Design review of a minibinder against the NrdI flavodoxin

The binder covers a surface made largely of loops on the NrdI flavodoxin protein of Candidatus Hepatoplasma crinochetorum, where aromatic and aliphatic side chains lie among asparagines, glutamines and a few charged residues.

Target sequence: MKFVYFSLTGNTKKIADKLALFECQEIKKDLFINDKYILIASSVGFGQIQSEVKDFLTKNSKNMIGVIGSGNRNWGQSYCKAAKTIAKDYDVKYFASIELAGTTTQIVELRKNILEYLNGN

Starting binder, 91 residues: SENLTPEEEEDLKTKLILYIMATLDFISFILSQRYYEKVAGKVPVTEEFREKVRKKYRKILTAAWNKLEAMDVKDLKKALKKAKKEYKKVQ

A model of the two together, with the target as the first chain:
């Protein structure tokens, strides 16, 4: 199991590091993942998905088990929309929307939910 | 950059806009958190109060997005440099 992320401002990597559950892998051009993974996706604006994430998912969607969103509530209805769209389009678990790098409370709750999901499934 | 197809140029513009907006978004979050801390002794910082502040920043961020969409790559690169400078000021 891995966390996979693409970071514009470092927030998705910080979420993975704070969770401290799995090995982290940054999306790079031509990356192929053989492990099951949870995607940590940045959302900004109106739900646009970064082309780097789109390209990765064309080759790696089969092993994705869920998505964590990083965003800003300032976008209102669009808060974490890119991450939610990915989870919906690929029919995988949407674990949580996290404000940027997340508060301690958000990370503790998210860690618990991930572990419960993995134990129950 | 001067040899980009229209499709490659549009993709680069999109990448630049997203990077600029992610930077401005992070700045807006930092500034809003500082504002809540500053006023907490003067007003109740309820979720309703926070939503009013979010609506204000949403207007600012939306206006910034629309302005960036009208820029060419050269101006977007300048805007990114400016956004990174502003980020350093709030750290």
């Amino acid at each position: 199991m891995k966390f996979v992320y693409f970071s514009l401002t470092g927030n998705t990597k910080k979420i993975a590091d704070k969770l401290a559950l799995f090995e982290c892998q940054e999306i790079k051009k031509d990356l192929f993942i053989n492990d099951k993974y949870i995607l940590i996706a940045s959302s900004v604006g109106f739900g646009q998905i970064q082309s780097e994430v789109k390209d990765f998912l064309t080759k790696n969607s089969k092993n994705m088990i869920g998505v964590i969103g990083s965003g800003n509530r300032n976008w209102g209805q669009s808060y974490c929309k890119a991450a939610k769209t990915i989870a919906k389009d690929y029919d995988v678990k949407y674990f949580a929307s996290i404000e940027l790098a997340g508060t301690t409370t958000q990370i503790v709750e998210l860690r618990k939910n991930i572990l419960e999901y993995l134990n129950g499934n | 950059s001067e040899n980009l197809t229209p499709e490659e140029e549009e993709d680069l513009k999109t990448k630049l806009i997203l990077y600029i907006m992610a930077t401005l978004d992070f700045i807006s979050f930092i500034l809003s958190q500082r504002y809540y801390e500053k006023v907490a002794g003067k007003v109740p910082v309820t979720e309703e109060f926070r939503e009013k502040v979010r609506k204000k920043y949403r207007k600012i961020l939306t206006a910034a997005w629309n302005k960036l969409e009208a820029m060419d790559v050269k101006d977007l690169k300048k805007a990114l440099k400016k956004a990174k400078k502003e980020y350093k000021k709030v750290q």

The binder's first helix runs from target E52 and Q50, past L8, V44 and N72, to E99 and L100. Its second helix meets target G45, F46, Q48 and R73, and both helices reach target N74 and W75. All structures here are computed, and each effect on binding is a prediction drawn from the modelled interface rather than a measurement. Each variant is made from, and compared with, the best design so far, called the template.

1. F29→H, in the binder's first helix, leaves predicted affinity about the same. The phenylalanine lies against target E99 and L100, while the histidine keeps only L100. A smaller, more polar ring seems sufficient here, which suggests that the E99 contact adds little. The starting design remains the template.

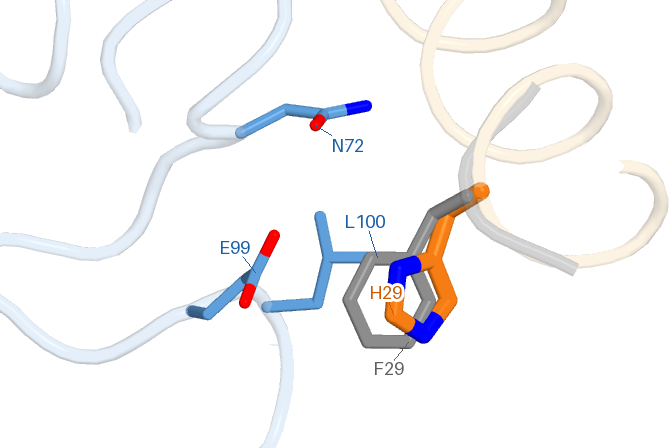
Binder F29→H beside target N72, E99 and L100, with the old side chain in gray, the new one in orange and target residues in blue. Throughout, dashed lines are the polar contacts of just the one model drawn; a bond that most other predictions lack is treated as absent in the text.

2. D25→P, in the first helix, is predicted to be severely damaging. The aspartate hydrogen bonds to target N72 and W75, makes a further backbone hydrogen bond with N72 and rests against V44. With proline, the binder cannot be placed reliably on the target. Proline removes the carboxylate and can also distort a helix, and this variant alone cannot separate the two effects.

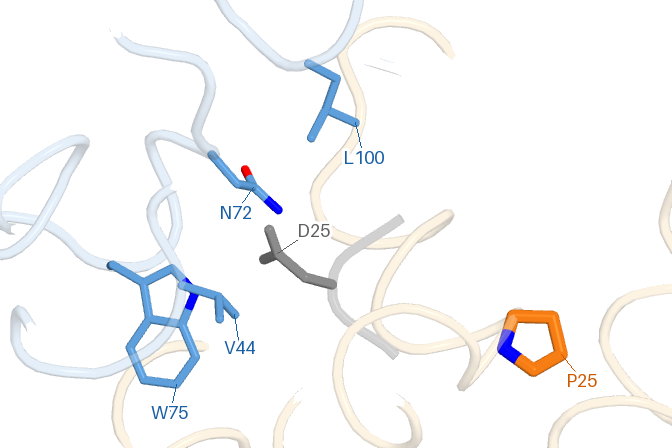
Binder D25→P, laid onto the template's pose, with target V44, N72, W75 and L100.

3. A22→P, a turn earlier in the same helix, is predicted to be tolerated, with no real change. The alanine touches target L8, whereas the proline touches V44, and binder F29 picks up target N72. One small nonpolar contact apparently substitutes for another, and the modelled helix can accommodate a proline here. The template keeps alanine.

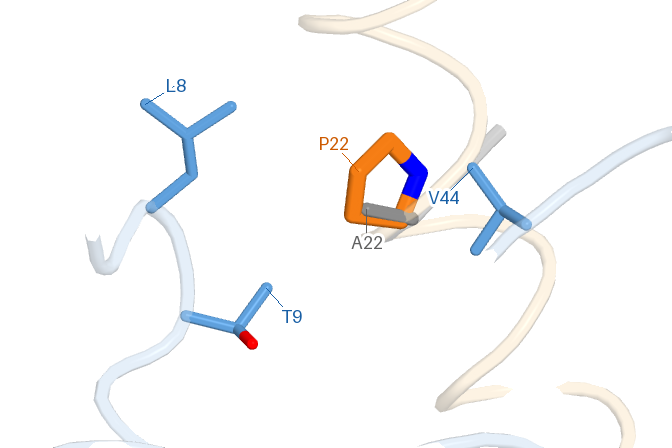
Binder A22→P with target L8, T9 and V44.

4. With M21→Y in the first helix, predicted affinity is far lower. The methionine sits against the indole of target W75, and the tyrosine variant yields no dependable bound arrangement. A plausible reading is that a rigid, bulky ring cannot fit the space that a flexible methionine fills.

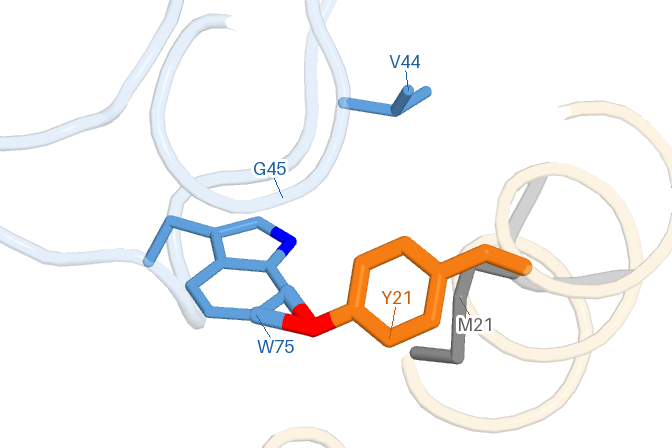
Binder M21→Y with target V44, G45 and W75.

5. M21→E also lowers predicted affinity sharply. Where methionine offers target W75 a nonpolar surface, glutamate brings a charge that is probably costly to bury, though the complex is too uncertain to show its contacts. Together, the two substitutions suggest that the position needs both a hydrophobic character and an adaptable shape. Methionine stays.

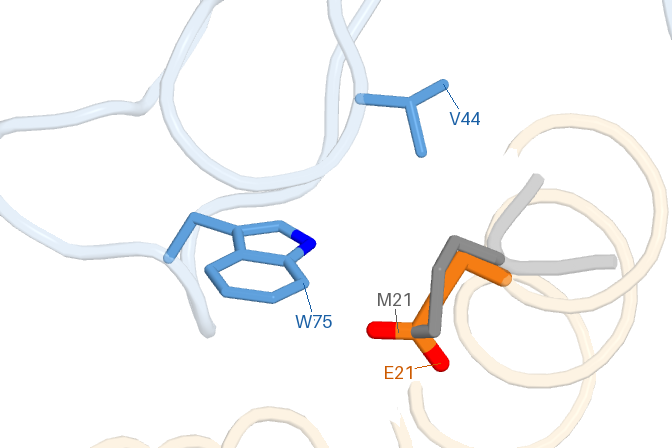
Binder M21→E with target V44 and W75.

6. D25→L brings a large fall in predicted affinity. Leucine branches much as aspartate does and suits a helix, but its side chain cannot accept hydrogen bonds from target N72 and W75. No reliable complex emerges. This points to the missing polar group as the problem, since helix distortion is an unlikely explanation for leucine.

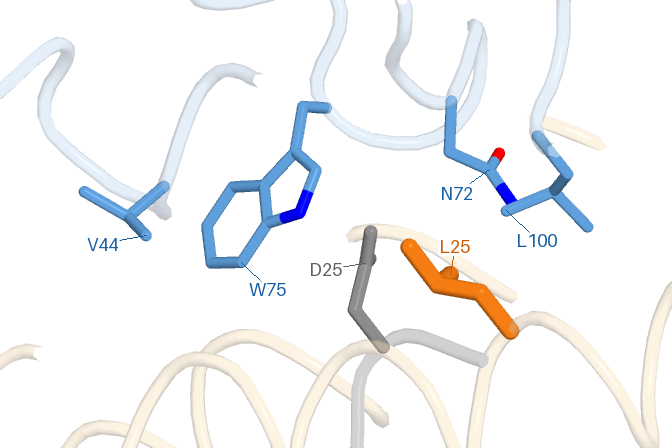
Binder D25→L with target V44, N72, W75 and L100.

7. R58→M, in the second helix, is predicted to be damaging. The arginine lies along target N74 and W75 and hydrogen bonds to the N74 backbone, while methionine retains only the W75 contact. Elsewhere, binder F29 gains target N72 and binder D25 loses target V44. Methionine can mimic arginine's nonpolar stem but not its polar tip, so the lost hold on N74 is the likely cost.

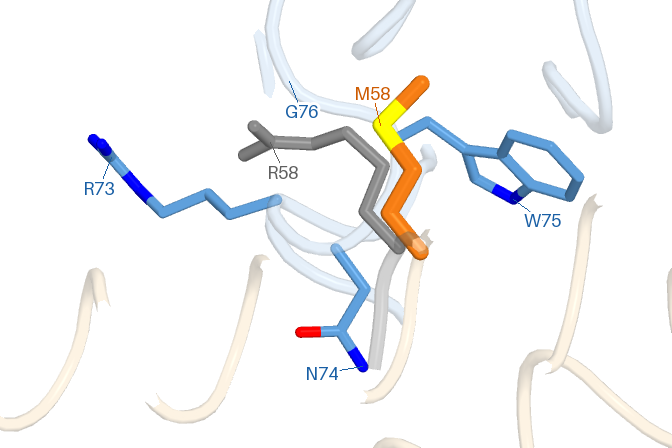
Binder R58→M with target R73, N74, W75 and G76.

8. F26→P, in the first helix, makes little difference to predicted affinity. The phenylalanine rests on target L100, whereas proline only grazes T9, N11 and L100. New contacts, from binder F29 to target N72 and from binder Y87 to target T9, may compensate, or the ring may simply contribute little. The mutation is not carried forward.

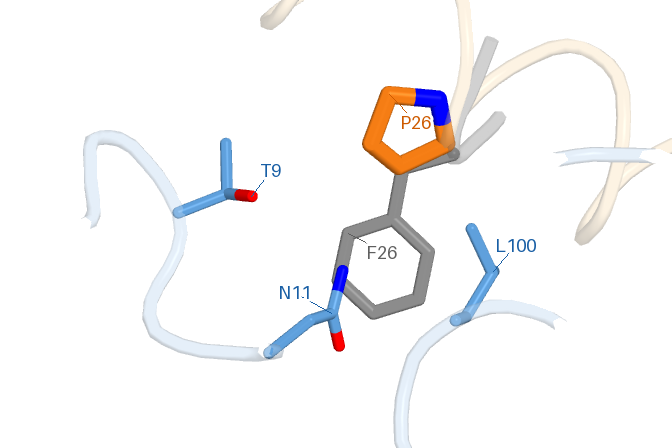
Binder F26→P with target T9, N11 and L100.

9. For D25→M, predicted affinity is far lower. The carboxylate that bonds to target N72 and W75 is gone, and the binder again has no trustworthy placement. A flexible nonpolar chain does no more to replace it than leucine or proline does, which strengthens the inference that these hydrogen bonds anchor the interface.

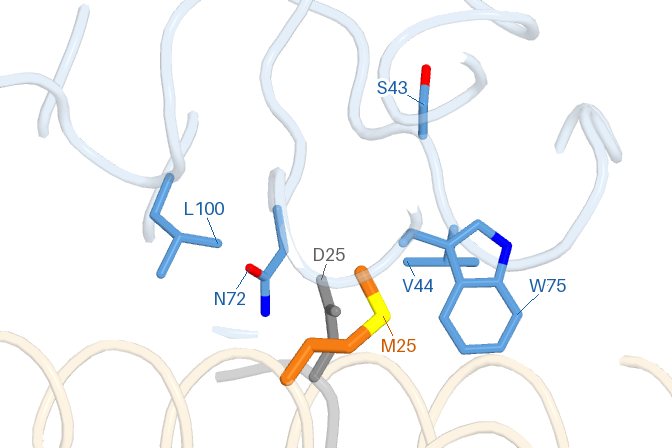
Binder D25→M with target S43, V44, N72, W75 and L100.

10. W65→Y, in the second helix, gives lower predicted affinity. The tryptophan spreads across target G45, F46 and Q48. Tyrosine keeps F46 and hydrogen bonds to Q48 but no longer covers G45, and binder D25 loses touch with target V44. The broad indole probably suits this loop because glycine leaves its backbone open to a flat ring, and the new bond does not appear to make up the difference.

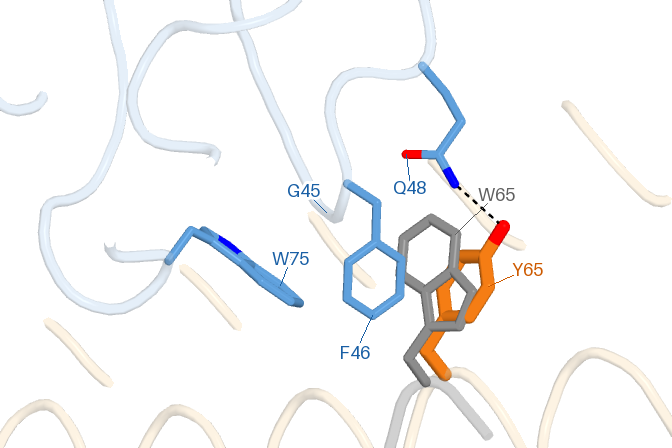
Binder W65→Y with target G45, F46, Q48 and W75.

11. S32→Q, in the first helix, is predicted to be strongly advantageous. The serine makes no lasting contact with the target, while the longer glutamine hydrogen bonds to target N74. Binder L61 also gains contact with N74, and target V44 now meets binder L18 instead of D25. The gain plausibly comes from an amide with enough reach to pair with the asparagine, perhaps helped by the shifts in packing. This variant becomes the template.

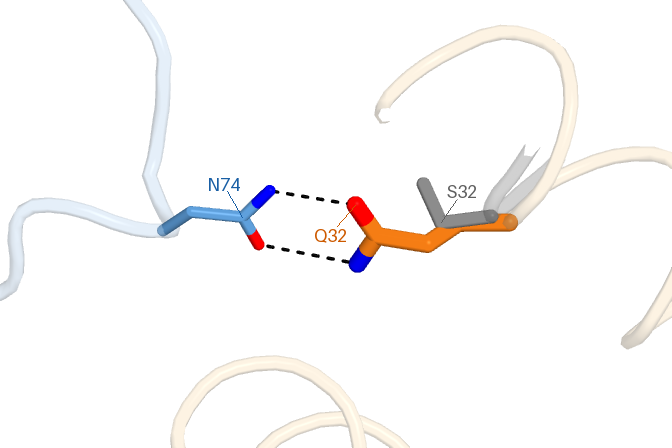
Binder S32→Q with target N74.

12. With L18→F in the first helix, predicted affinity is level with that of the new template. The leucine contacts target V44 and Q50, and phenylalanine keeps both and adds Q48, while binder W65 gains V44. However, binder D11 loses a hydrogen bond that it makes to target S51 in this template, and binder Y19 comes away from target L8. The gains and losses seem to cancel, and leucine is retained.

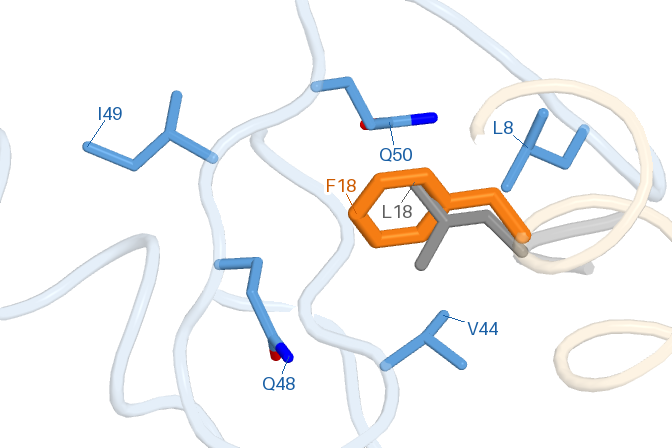
Binder L18→F with target L8, V44, Q48, I49 and Q50.

13. T62→I, in the second helix, is predicted to be tolerated but brings no clear benefit. The threonine only brushes target F46 and W75, whereas isoleucine settles against F46. A nonpolar side chain is a reasonable partner for that ring, and the contacts do not explain why nothing is gained. The template is unchanged.

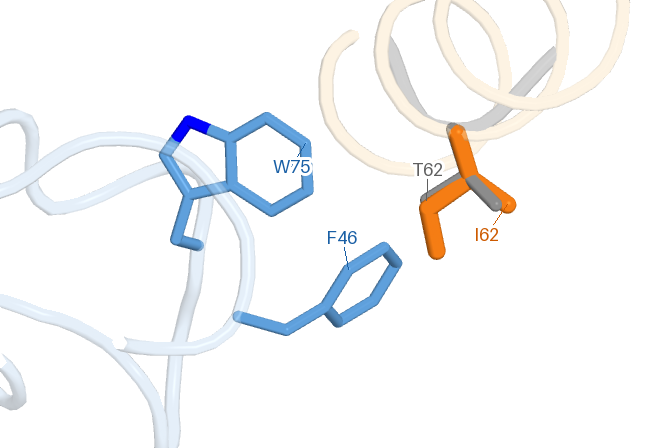
Binder T62→I with target F46 and W75.

14. Y57→F, also in the second helix, leaves predicted affinity essentially unchanged. The tyrosine leans on target N74, and without the hydroxyl the ring scarcely reaches it. This contact appears dispensable, perhaps because several other binder residues already surround N74. Tyrosine stays in the template.

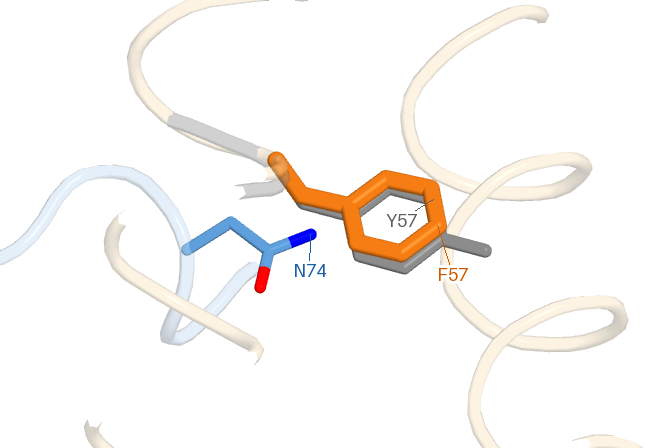
Binder Y57→F with target N74.

15. Q32→P is predicted to be damaging. The glutamine's hydrogen bond to target N74 disappears, and proline forms no persistent contact in its place, although binder S28 gains a backbone hydrogen bond with N74. Helix strain may contribute, but serine and proline both lack glutamine's bond and both fare worse, so its loss is the simplest explanation. Glutamine is kept.

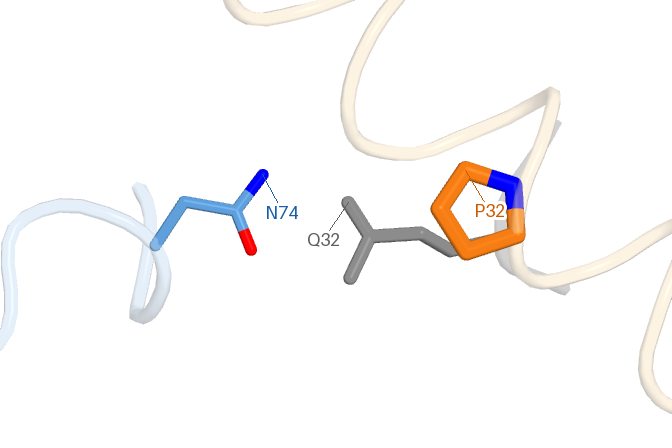
Binder Q32→P with target N74.

16. With F26→D in the first helix, predicted affinity is higher. In the current template the phenylalanine lies against target T9, N11 and L100. Aspartate gives up that packing and hydrogen bonds to T9 and N11, while neighbouring binder D25 loses its backbone hydrogen bond with target N72. A hydroxyl and an amide are natural donors to a carboxylate. Since removing the ring with proline is neutral in the earlier template, the benefit likely comes from the new polar pairing. The mutation is carried forward.

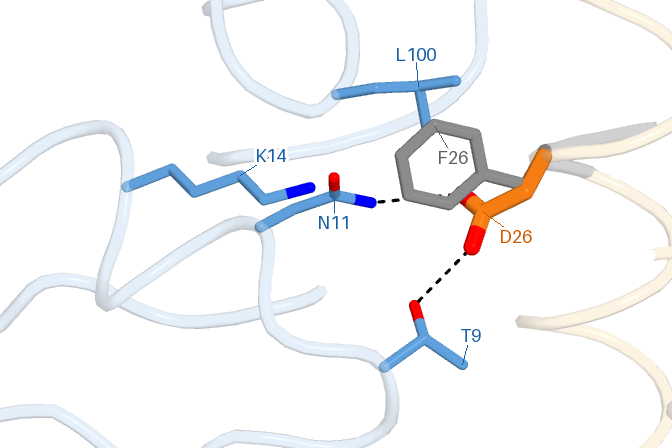
Binder F26→D with target T9, N11, K14 and L100.

The best design is variant 16, which carries S32→Q and F26→D. Its predicted affinity is far higher than that of the starting binder, and its interface is modelled with confidence.

Final binder sequence: SENLTPEEEEDLKTKLILYIMATLDDISFILQQRYYEKVAGKVPVTEEFREKVRKKYRKILTAAWNKLEAMDVKDLKKALKKAKKEYKKVQ

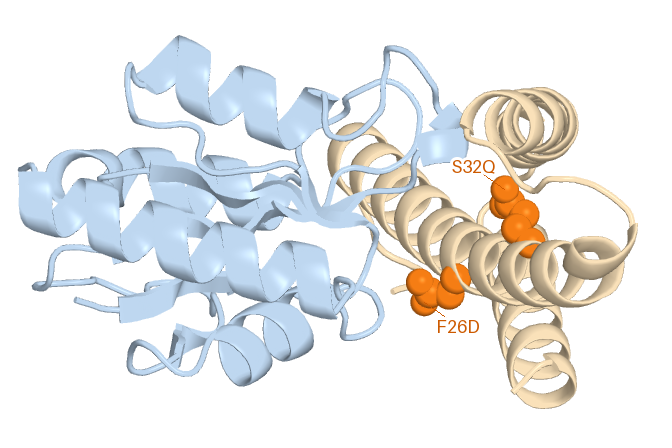
The whole final complex, with the target in pale blue, the binder in pale orange and the side chains changed by F26→D and S32→Q as orange spheres.

On this target, the predictions favor a binder built around target N72, N74 and W75. Binder position 25 needs a hydrogen bond acceptor for N72 and W75, supplied here by aspartate, and position 21 appears to need a flexible hydrophobic chain such as methionine against W75. Glutamine at binder position 32 gives the reach to bond with target N74, and arginine at 58 covers both N74 and W75, although its bond to the N74 backbone is not seen in the final complex. On either side of this centre, the predictions prefer aspartate at binder position 26, facing target T9 and N11, and the broad ring of tryptophan at 65, over target G45, F46 and Q48.

The predictions argue against nonpolar replacements for binder D25, tyrosine or glutamate at 21, methionine at 58, a smaller ring at 65, and side chains at 32 that cannot reach target N74. Binder positions 18, 22, 29, 57 and 62 each tolerate the one substitution tried, but the extra nonpolar contact at 18 and 62 brings no predicted gain. Both computed improvements come from giving polar target residues a hydrogen bonding partner within reach.